Side-chain substitutions in a minibinder against a GNAT family acetyltransferase

The starting design is a 74-residue minibinder that lays its β-strands across a helical surface and neighbouring loops of an acetyltransferase (GNAT) family protein from Abyssicoccus albus. All structures and binding effects here are model predictions, and experiments might show otherwise.

Target sequence: MVIDKLVKEMLNEQQICSEINYAIYQEMIQFELKEKFGRLYYILNDTGNQLISIMYVIFKPIEPCWYIKFSWTNPTYRNKGYHKRLKVEFESWVKNHSQHKLIKTEVSSTNDLMISLNQKGGYKIKKSIMYKNMND

Starting binder sequence: MIRAEKRIVLVELPGEPPVRARALLIYDDEGRPLMALLAAGDDGRLFELVWRDGKLYAKLSEDDDELVPVRIID

This is the structural model for those sequences.
């Protein structure tokens, strides 16, 4: 199931991974999808038995904006344009069908390629998150 | 055990009738409020919820000084 894979991959990026956290994330995503806070984009292989790429977006009502909350591409399919296909599809939907036209995403500061691709695609950097580790 | 509950709430907006909404509320393993996620109003509006001092609010801005009361009614 696409939602099951989404939750598992989101948990793999969290500090805490437990069955309770899995159930909570699944409840959140199901509620967000049902209430139209969320939209899920994905690509399956030709036989439909393997997930190639996932992108999950949520609406943030206060900003307001659409937020790309999570994306994942199967390692054997990376760097072949599959994530870009999902992003283009989502951006087209926002442009043509959403009253709210602002899209927000977060990219690691070390991911120079994704930063560059986003800037070429019209994204602008607004904020940076910084931390300092005080362990010696 | 941490749990999620779907509830019906009233969002009490100044100067207009309260908005009935569907909300997802998250509690810790002692039954204490942990998170409140989102409410979807019957009028089509979407609200971001927050717990403050054991009470439920909807945020009107990124600043916490624009909070409106939310009551659980089911």
């Amino acid at each position: 199931m696409v939602i099951d894979k989404l939750v598992k991959e989101m948990l793999n990026e969290q500090q805490i991974c437990s069955e309770i956290n899995y159930a909570i994330y699944q409840e959140m995503i199901q509620f967000e999808l049902k209430e139209k806070f969320g939209r899920l984009y994905y690509i399956l292989n030709d036989t439909g038995n393997q997930l190639i790429s996932i992108m999950y977006v949520i609406f943030k009502p206060i900003e307001p904006c659409w937020y790309i909350k999570f994306s994942w591409t199967n390692p054997t399919y990376r760097n072949k344009g599959y994530h870009k296909r999902l992003k283009v599809e989502f951006e087209s939907w926002v442009k043509n069908h959403s009253q709210h036209k602002l899209i927000k995403t977060e990219v690691s500061s070390t991911n120079d390629l994704m930063i560059s691709l986003n800037q070429k695609g019209g994204y602008k950097i607004k904020k940076s998150i910084m931390y300092k580790n005080m362990n010696d | 055990m941490i749990r999620a509950e779907k509830r019906i709430v009233l969002v009490e907006l100044p100067g207009e009738p309260p908005v009935r909404a569907r909300a997802l509320l998250i509690y810790d393993d002692e039954g204490r409020p942990l998170m409140a996620l989102l409410a979807a109003g019957d009028d089509g509006r979407l609200f971001e919820l927050v717990w403050r001092d054991g009470k439920l609010y909807a945020k009107l801005s990124e600043d916490d000084d624009e909070l409106v009361p939310v009551r659980i009614i089911d």

At one end, binder Met1, Ile2, Leu24, Ile26 and Leu37 cover a hydrophobic stripe formed by target Ile20, Ile24, Met28 and Phe31. Acidic residues border it, including target Glu35, which forms a salt bridge with binder Arg22. At the other end, binder Leu46 rests against target Phe37, Phe59 and Pro61, while binder Glu48, Lys59 and Glu62 meet target Ile62. Substitutions always refer to the binder, and each variant is compared with the parent sequence, the best design up to that point.

Variant 1 carries K6R, M35R and L37Q. In the parent, Lys6 grazes target Glu27, Met35 has no stable partner, and Leu37 lies against target Met28. Predicted binding is essentially unchanged, and the parent is kept. Gln37 hydrogen-bonds to target Glu32, Arg35 reaches target Ile20, and Arg6 meets target Phe31 but approaches target Lys34. Repulsion between these positive charges may offset the gains.

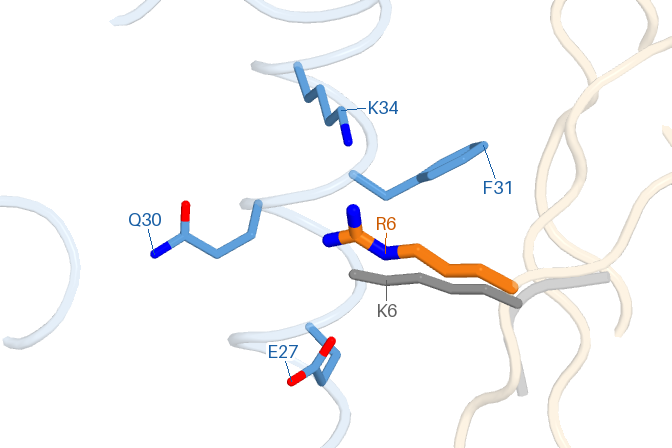
K6R with target Glu27, Gln30, Phe31 and Lys34, showing the old side chain in gray, the new one in orange and target residues in blue. Only one of the repeated predictions is pictured each time, with dashes for its possible hydrogen bonds; the discussion ignores those that don't recur across predictions.

Variant 2 combines L37Q, L38A and L46F. The three leucines contact, respectively, target Met28, target Glu32 and Phe37, and target Phe37, Phe59 and Pro61. The modelled interface improves, and this becomes the parent sequence. The binder shifts, bringing Gln37 and Phe46 onto target Phe31; Gln37 hydrogen-bonds to target Glu32, and Phe46 retains target Phe37 and Pro61. The smaller Ala38 may permit this reseating, although no substitution can be credited alone.

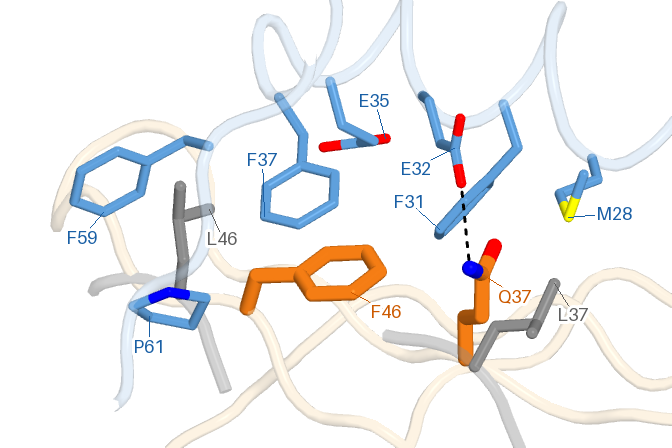
L46F and L37Q with target Met28, Phe31, Glu32, Glu35, Phe37, Phe59 and Pro61.

Variant 3 introduces M35G, Q37A, A39I and F46P. Binder Met35 now touches target Met28, while Gln37, Ala39 and Phe46 share target Phe31. Predicted binding is greatly reduced. Ala37 cannot keep the hydrogen bond, Gly35 loses contact and Pro46 leaves both target phenylalanines, though Ile39 reaches target Phe37. Glycine and proline both tend to destabilize strands, which probably adds to the loss.

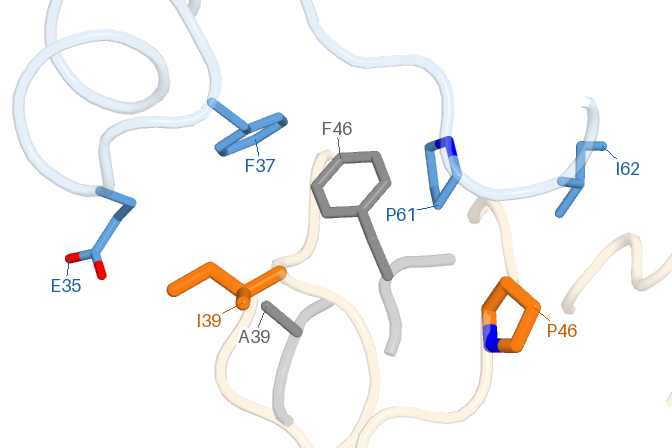
F46P and A39I with target Glu35, Phe37, Pro61 and Ile62, the old binder superimposed on the new pose.

Variant 4 makes the substitutions I2F, L24R and F46V. Ile2 sits against target Ile20, Ala23 and Ile24, Leu24 against target Glu27 and Phe31, and Phe46 against target Phe31, Phe37 and Pro61. By the model, it is far less likely to bind. Arg24 gains a salt bridge to target Glu27, but Phe2 leaves target Ile20 and Val46 loses target Phe31. Placing a charge within the hydrophobic contact may cost more than the bridge returns.

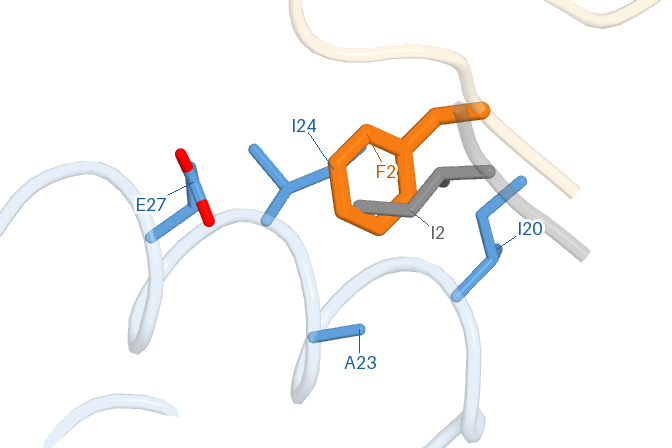
I2F with target Ile20, Ala23, Ile24 and Glu27.

In variant 5, Q37N, A39Y and F46P replace binder residues gathered around target Phe31, including the hydrogen-bond partner of target Glu32. The modelled interface deteriorates sharply. Asn37, one methylene shorter than glutamine, only skims target Glu32, and Tyr39 keeps target Phe31 but not Glu35. Pro46 still contacts target Phe37 and Pro61, yet it lacks a backbone NH and may disturb strand pairing.

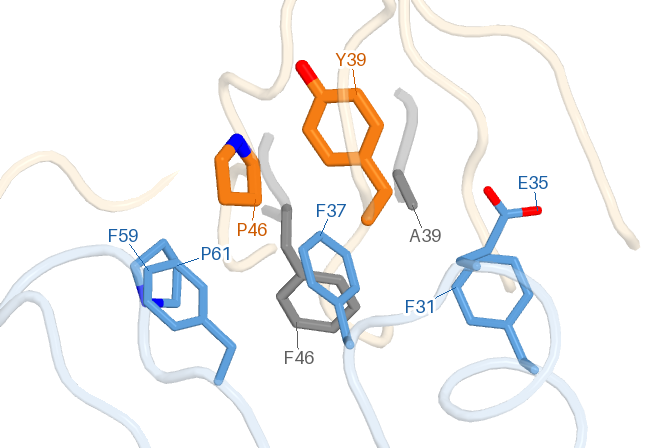
F46P and A39Y with target Phe31, Glu35, Phe37, Phe59 and Pro61.

Variant 6 carries R22Q, I26V and A38E. Arg22 pairs with target Glu35, Ile26 covers target Ile24 and Glu27, and Ala38 brushes target Phe31. Predicted binding is greatly reduced, and the model cannot place the binder reliably. Removing a positive charge and adding a negative one near an acidic surface is a plausible cause.

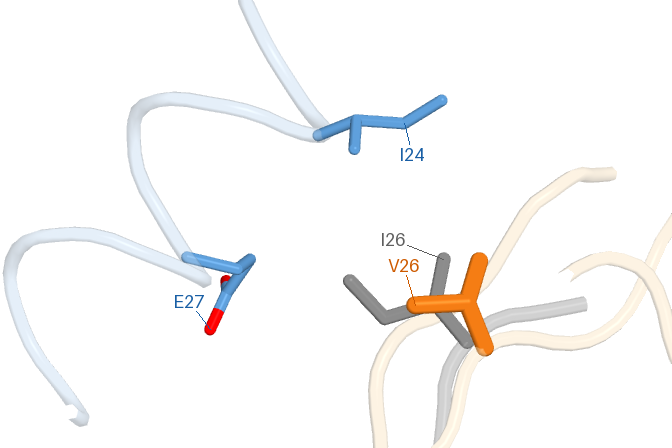
I26V with target Ile24 and Glu27, the variant superimposed on the earlier design's pose.

Variant 7 combines Q37P, A38F, A39P and F46P. All the replaced residues lie at or near target Phe31, with Gln37 also bonded to target Glu32. It is much less likely to bind, by the model. The binder moves, Phe38 reaches target Ile58, Lys60 and Pro61, and the hydrogen bond disappears along with other helical contacts. Three prolines in the strands probably distort the binding face.

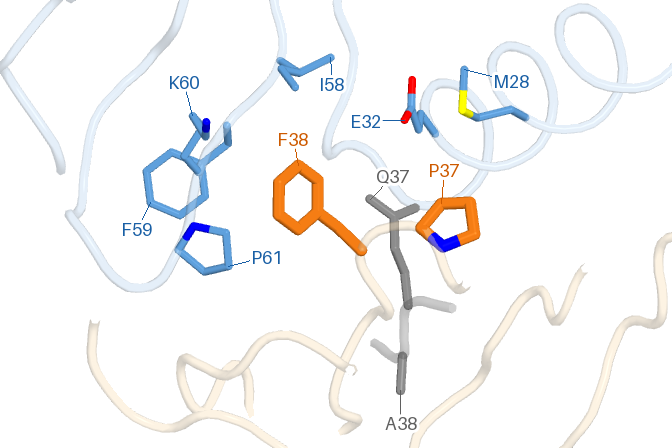
A38F and Q37P with target Met28, Glu32, Ile58, Phe59, Lys60 and Pro61, the old binder superimposed on the new pose.

Variant 8 introduces R22Y, L24I and A39V. Binder Arg22 and Ala39 engage target Glu35, and binder Leu24 and Ala39 lie against target Phe31. Predicted binding is severely reduced, with no dependable arrangement of the complex. Tyrosine cannot supply the salt bridge, and the β-branched replacements may fit poorly around the target ring.

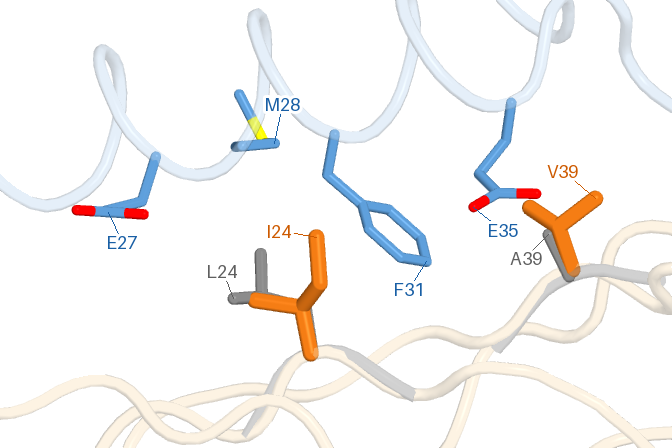
A39V and L24I with target Glu27, Met28, Phe31 and Glu35, the variant superimposed on the earlier design's pose.

Variant 9 contains M1A, Q37F, K59Y and S61E. Gln37 hydrogen-bonds to target Glu32, whereas Met1 only grazes target Glu19 and Ile20, as Lys59 and Ser61 do target Ile62. The model rates it far less likely to bind and leaves its placement uncertain. Phenylalanine removes a polar partner for the target carboxylate and may crowd the interface, though the other substitutions could contribute.

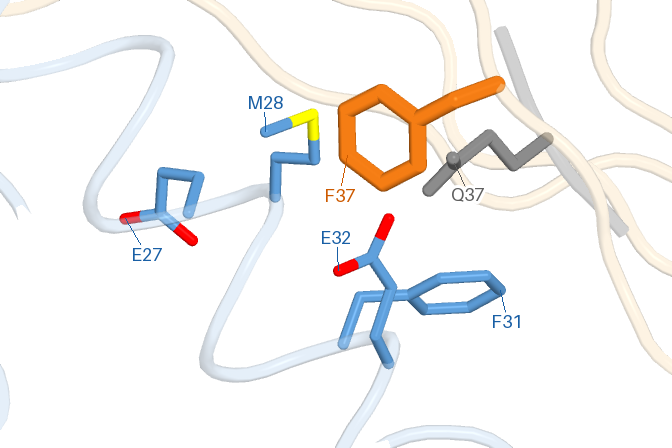
Q37F with target Glu27, Met28, Phe31 and Glu32.

Variant 10 carries K6R, F46V, K59R and E66D. Lys6 and Lys59 lightly touch target Glu27 and Ile62, respectively, Phe46 contacts target Phe31, Phe37 and Pro61, and Glu66 has no lasting contact. Predicted binding is improved, and all four substitutions pass into the parent sequence. Arg6 forms a salt bridge with target Glu27 and lies on Phe31, despite the nearby target Lys34. Arg59 settles against target Ile62, Val46 keeps target Phe37 and Pro61, and Asp66 remains unengaged. The reach of the arginines may help, but context matters, since K6R and F46V each appear in an earlier variant that brings no gain.

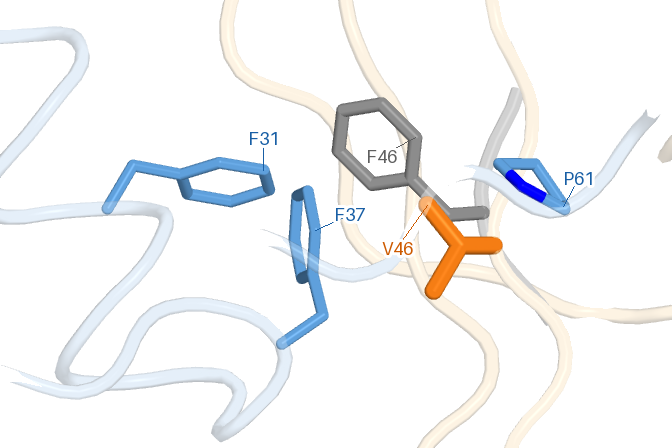
F46V with target Phe31, Phe37 and Pro61.

Variant 11 combines M1V, I2W and E48Y. Ile2 rests on target Ala23 and Ile24, while Met1 and Glu48 make marginal contact with target Ile20 and Ile62, respectively. The modelled interface deteriorates. Val1 is unengaged, but Trp2 extends to target Ile20 and Glu27, and Tyr48 lies against target Ile62. The contacts do not explain the decline.

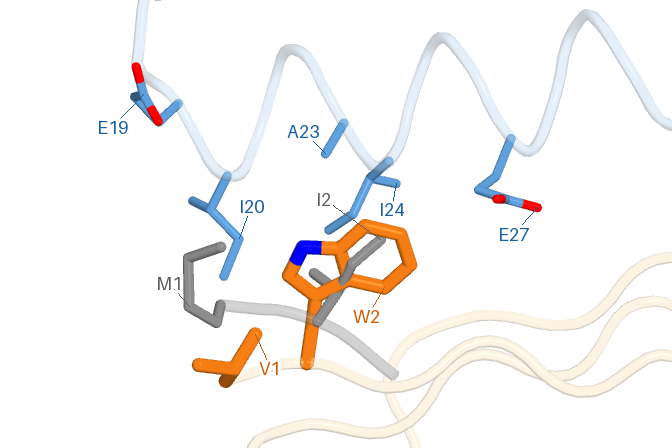
I2W and M1V with target Glu19, Ile20, Ala23, Ile24 and Glu27.

Variant 12 introduces R22H, V46S and S61N. Arg22 bridges to target Glu35, Val46 covers target Phe37 and Pro61, and Ser61 skims target Ile62. Predicted binding is reduced. His22 offers a hydrogen bond in place of the salt bridge, Ser46 loses target Pro61, and binder Arg59 leaves target Ile62. Both the lost charge and a polar residue on a hydrophobic patch are likely costs.

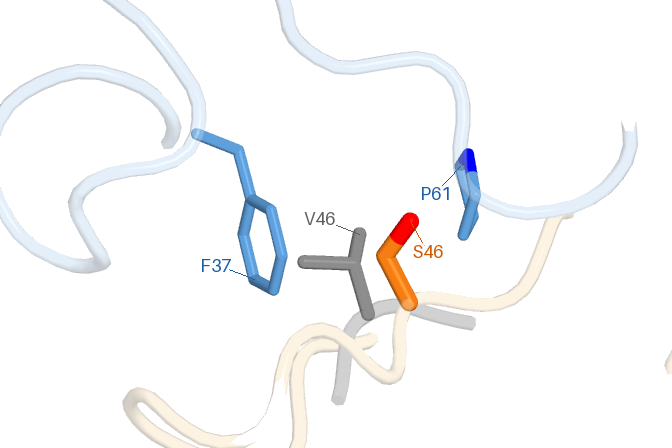
V46S with target Phe37 and Pro61.

In variant 13, R22L, M35W and S61Y alter the partner of target Glu35, a contact with target Met28 and a glancing contact with target Ile62. By the model, this design is less likely to bind. Trp35 and Tyr61 keep similar contacts, but Leu22 turns to target Phe31, which binder Arg6 no longer touches. The missing salt bridge is the simplest explanation.

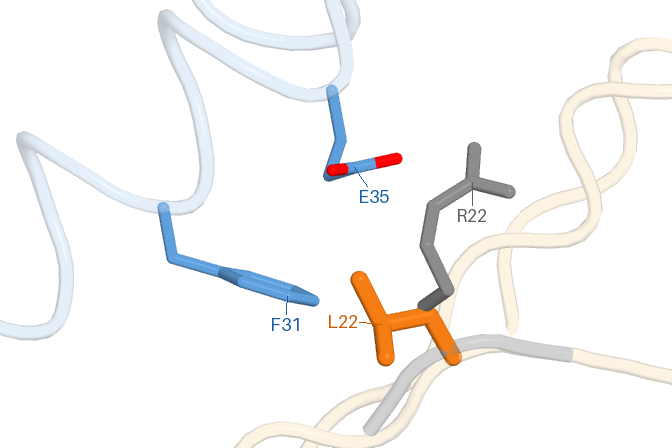
R22L with target Phe31 and Glu35.

Variant 14 contains M1F, R22K, L34F and E62L. Met1 brushes target Ile20, Arg22 pairs with target Glu35, Leu34 contacts target Ile24, and Glu62 lies near the similarly charged target Glu63. Predicted binding is reduced, even though Lys22 preserves the salt bridge and Leu62 meets target Ile62. Neither new phenylalanine holds a contact, so the loss at position 34 and rearranged packing along the helix may be responsible.

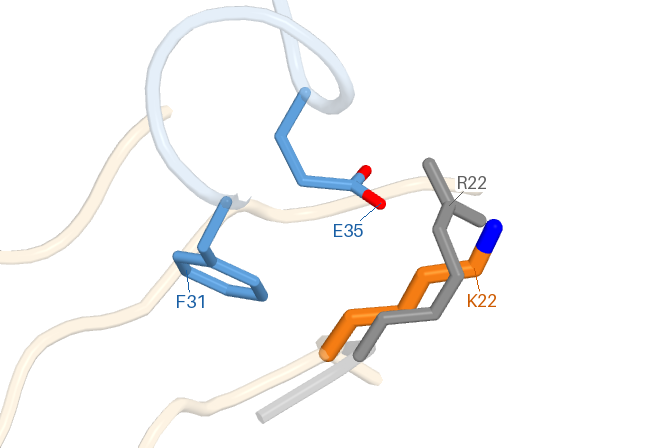
R22K with target Phe31 and Glu35.

Variant 15 carries R22L, A23Q, A39D and S61G. Binder Arg22 and Ala39 both contact target Glu35, while binder Ala23 and Ser61 graze target Phe31 and Ile62, respectively. It is far less likely to bind, by the model, and no trustworthy pose emerges. Target Glu35 would lose its positive partner and face an aspartate, probably turning attraction into repulsion.

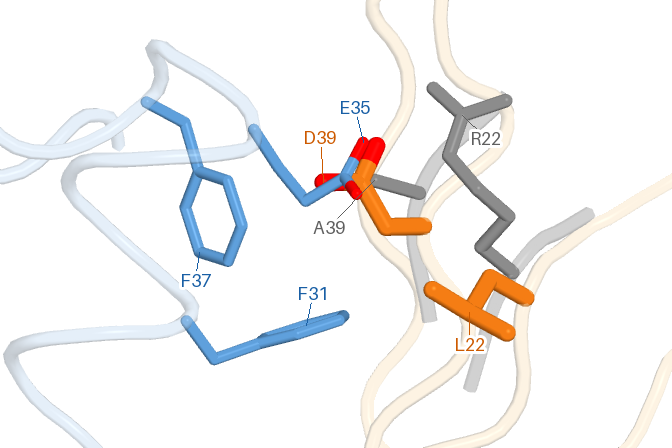
R22L and A39D with target Phe31, Glu35 and Phe37, the variant superimposed on the earlier design's pose.

Variant 16 combines A39M, E48P, R59K and L60A. Ala39 sits against target Glu35 and Phe37, and Arg59 against target Ile62, which binder Glu48 and Leu60 just reach. The modelled interface deteriorates markedly. Met39 spreads to target Phe31 and Glu32, binder Gln37 loses its hydrogen bond, and the other new residues lose contact with the target. Methionine may crowd Gln37, while proline may disrupt its own strand.

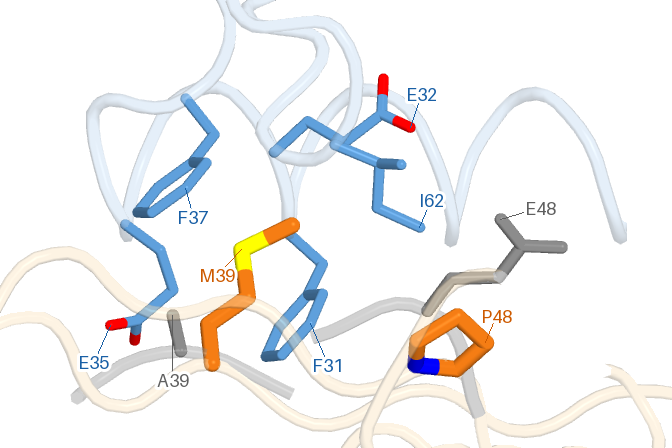
A39M and E48P with target Phe31, Glu32, Glu35, Phe37 and Ile62.

Variant 17 introduces A39N, V46M and L60I. Ala39 contacts target Glu35 and Phe37, Val46 contacts target Phe37 and Pro61, and Leu60 skims target Ile62. Predicted binding is reduced. These contacts persist and Asn39 adds a hydrogen bond to target Glu35, so they offer no clear reason; the larger side chains may simply fit less well.

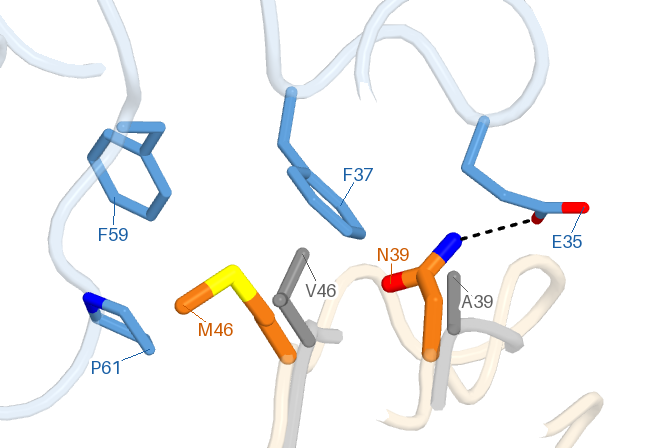
A39N and V46M with target Glu35, Phe37, Phe59 and Pro61.

The best design overall is variant 10, which differs from the start by K6R, L37Q, L38A, L46V, K59R and E66D. Its predicted binding is improved over the starting design, and its interface is modelled with confidence.

Final binder sequence: MIRAERRIVLVELPGEPPVRARALLIYDDEGRPLMAQAAAGDDGRVFELVWRDGKLYARLSEDDDDLVPVRIID

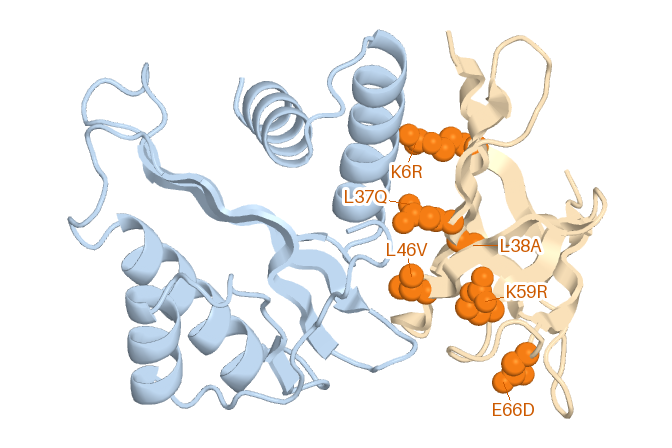
The final complex, with the target in pale blue, the binder in pale orange and side chains that differ from the start as orange spheres.

Against this target, the predictions favor a hydrophobic binder face bordered by partners for the target's glutamates, although every variant changes several residues and individual preferences remain inferences. Binder Ile2, Leu24, Ile26, Leu34 and Met35 cover target Ala23, Ile24, Met28 and Phe31. Binder Arg6 and Arg22 pair with target Glu27 and Glu35, and binder Gln37 has the length and polarity to reach target Glu32. Alanine suits binder positions 38 and 39, a hydrophobic valine or phenylalanine at 46 covers target Phe37 and Pro61, and binder Arg59 reaches target Ile62. The predictions disfavor proline in the strands, replacing Arg22 or Gln37, a charge at position 24, and larger or acidic residues at 38 and 39. Nor do they favor adding aromatic bulk at the edges merely to gain contacts.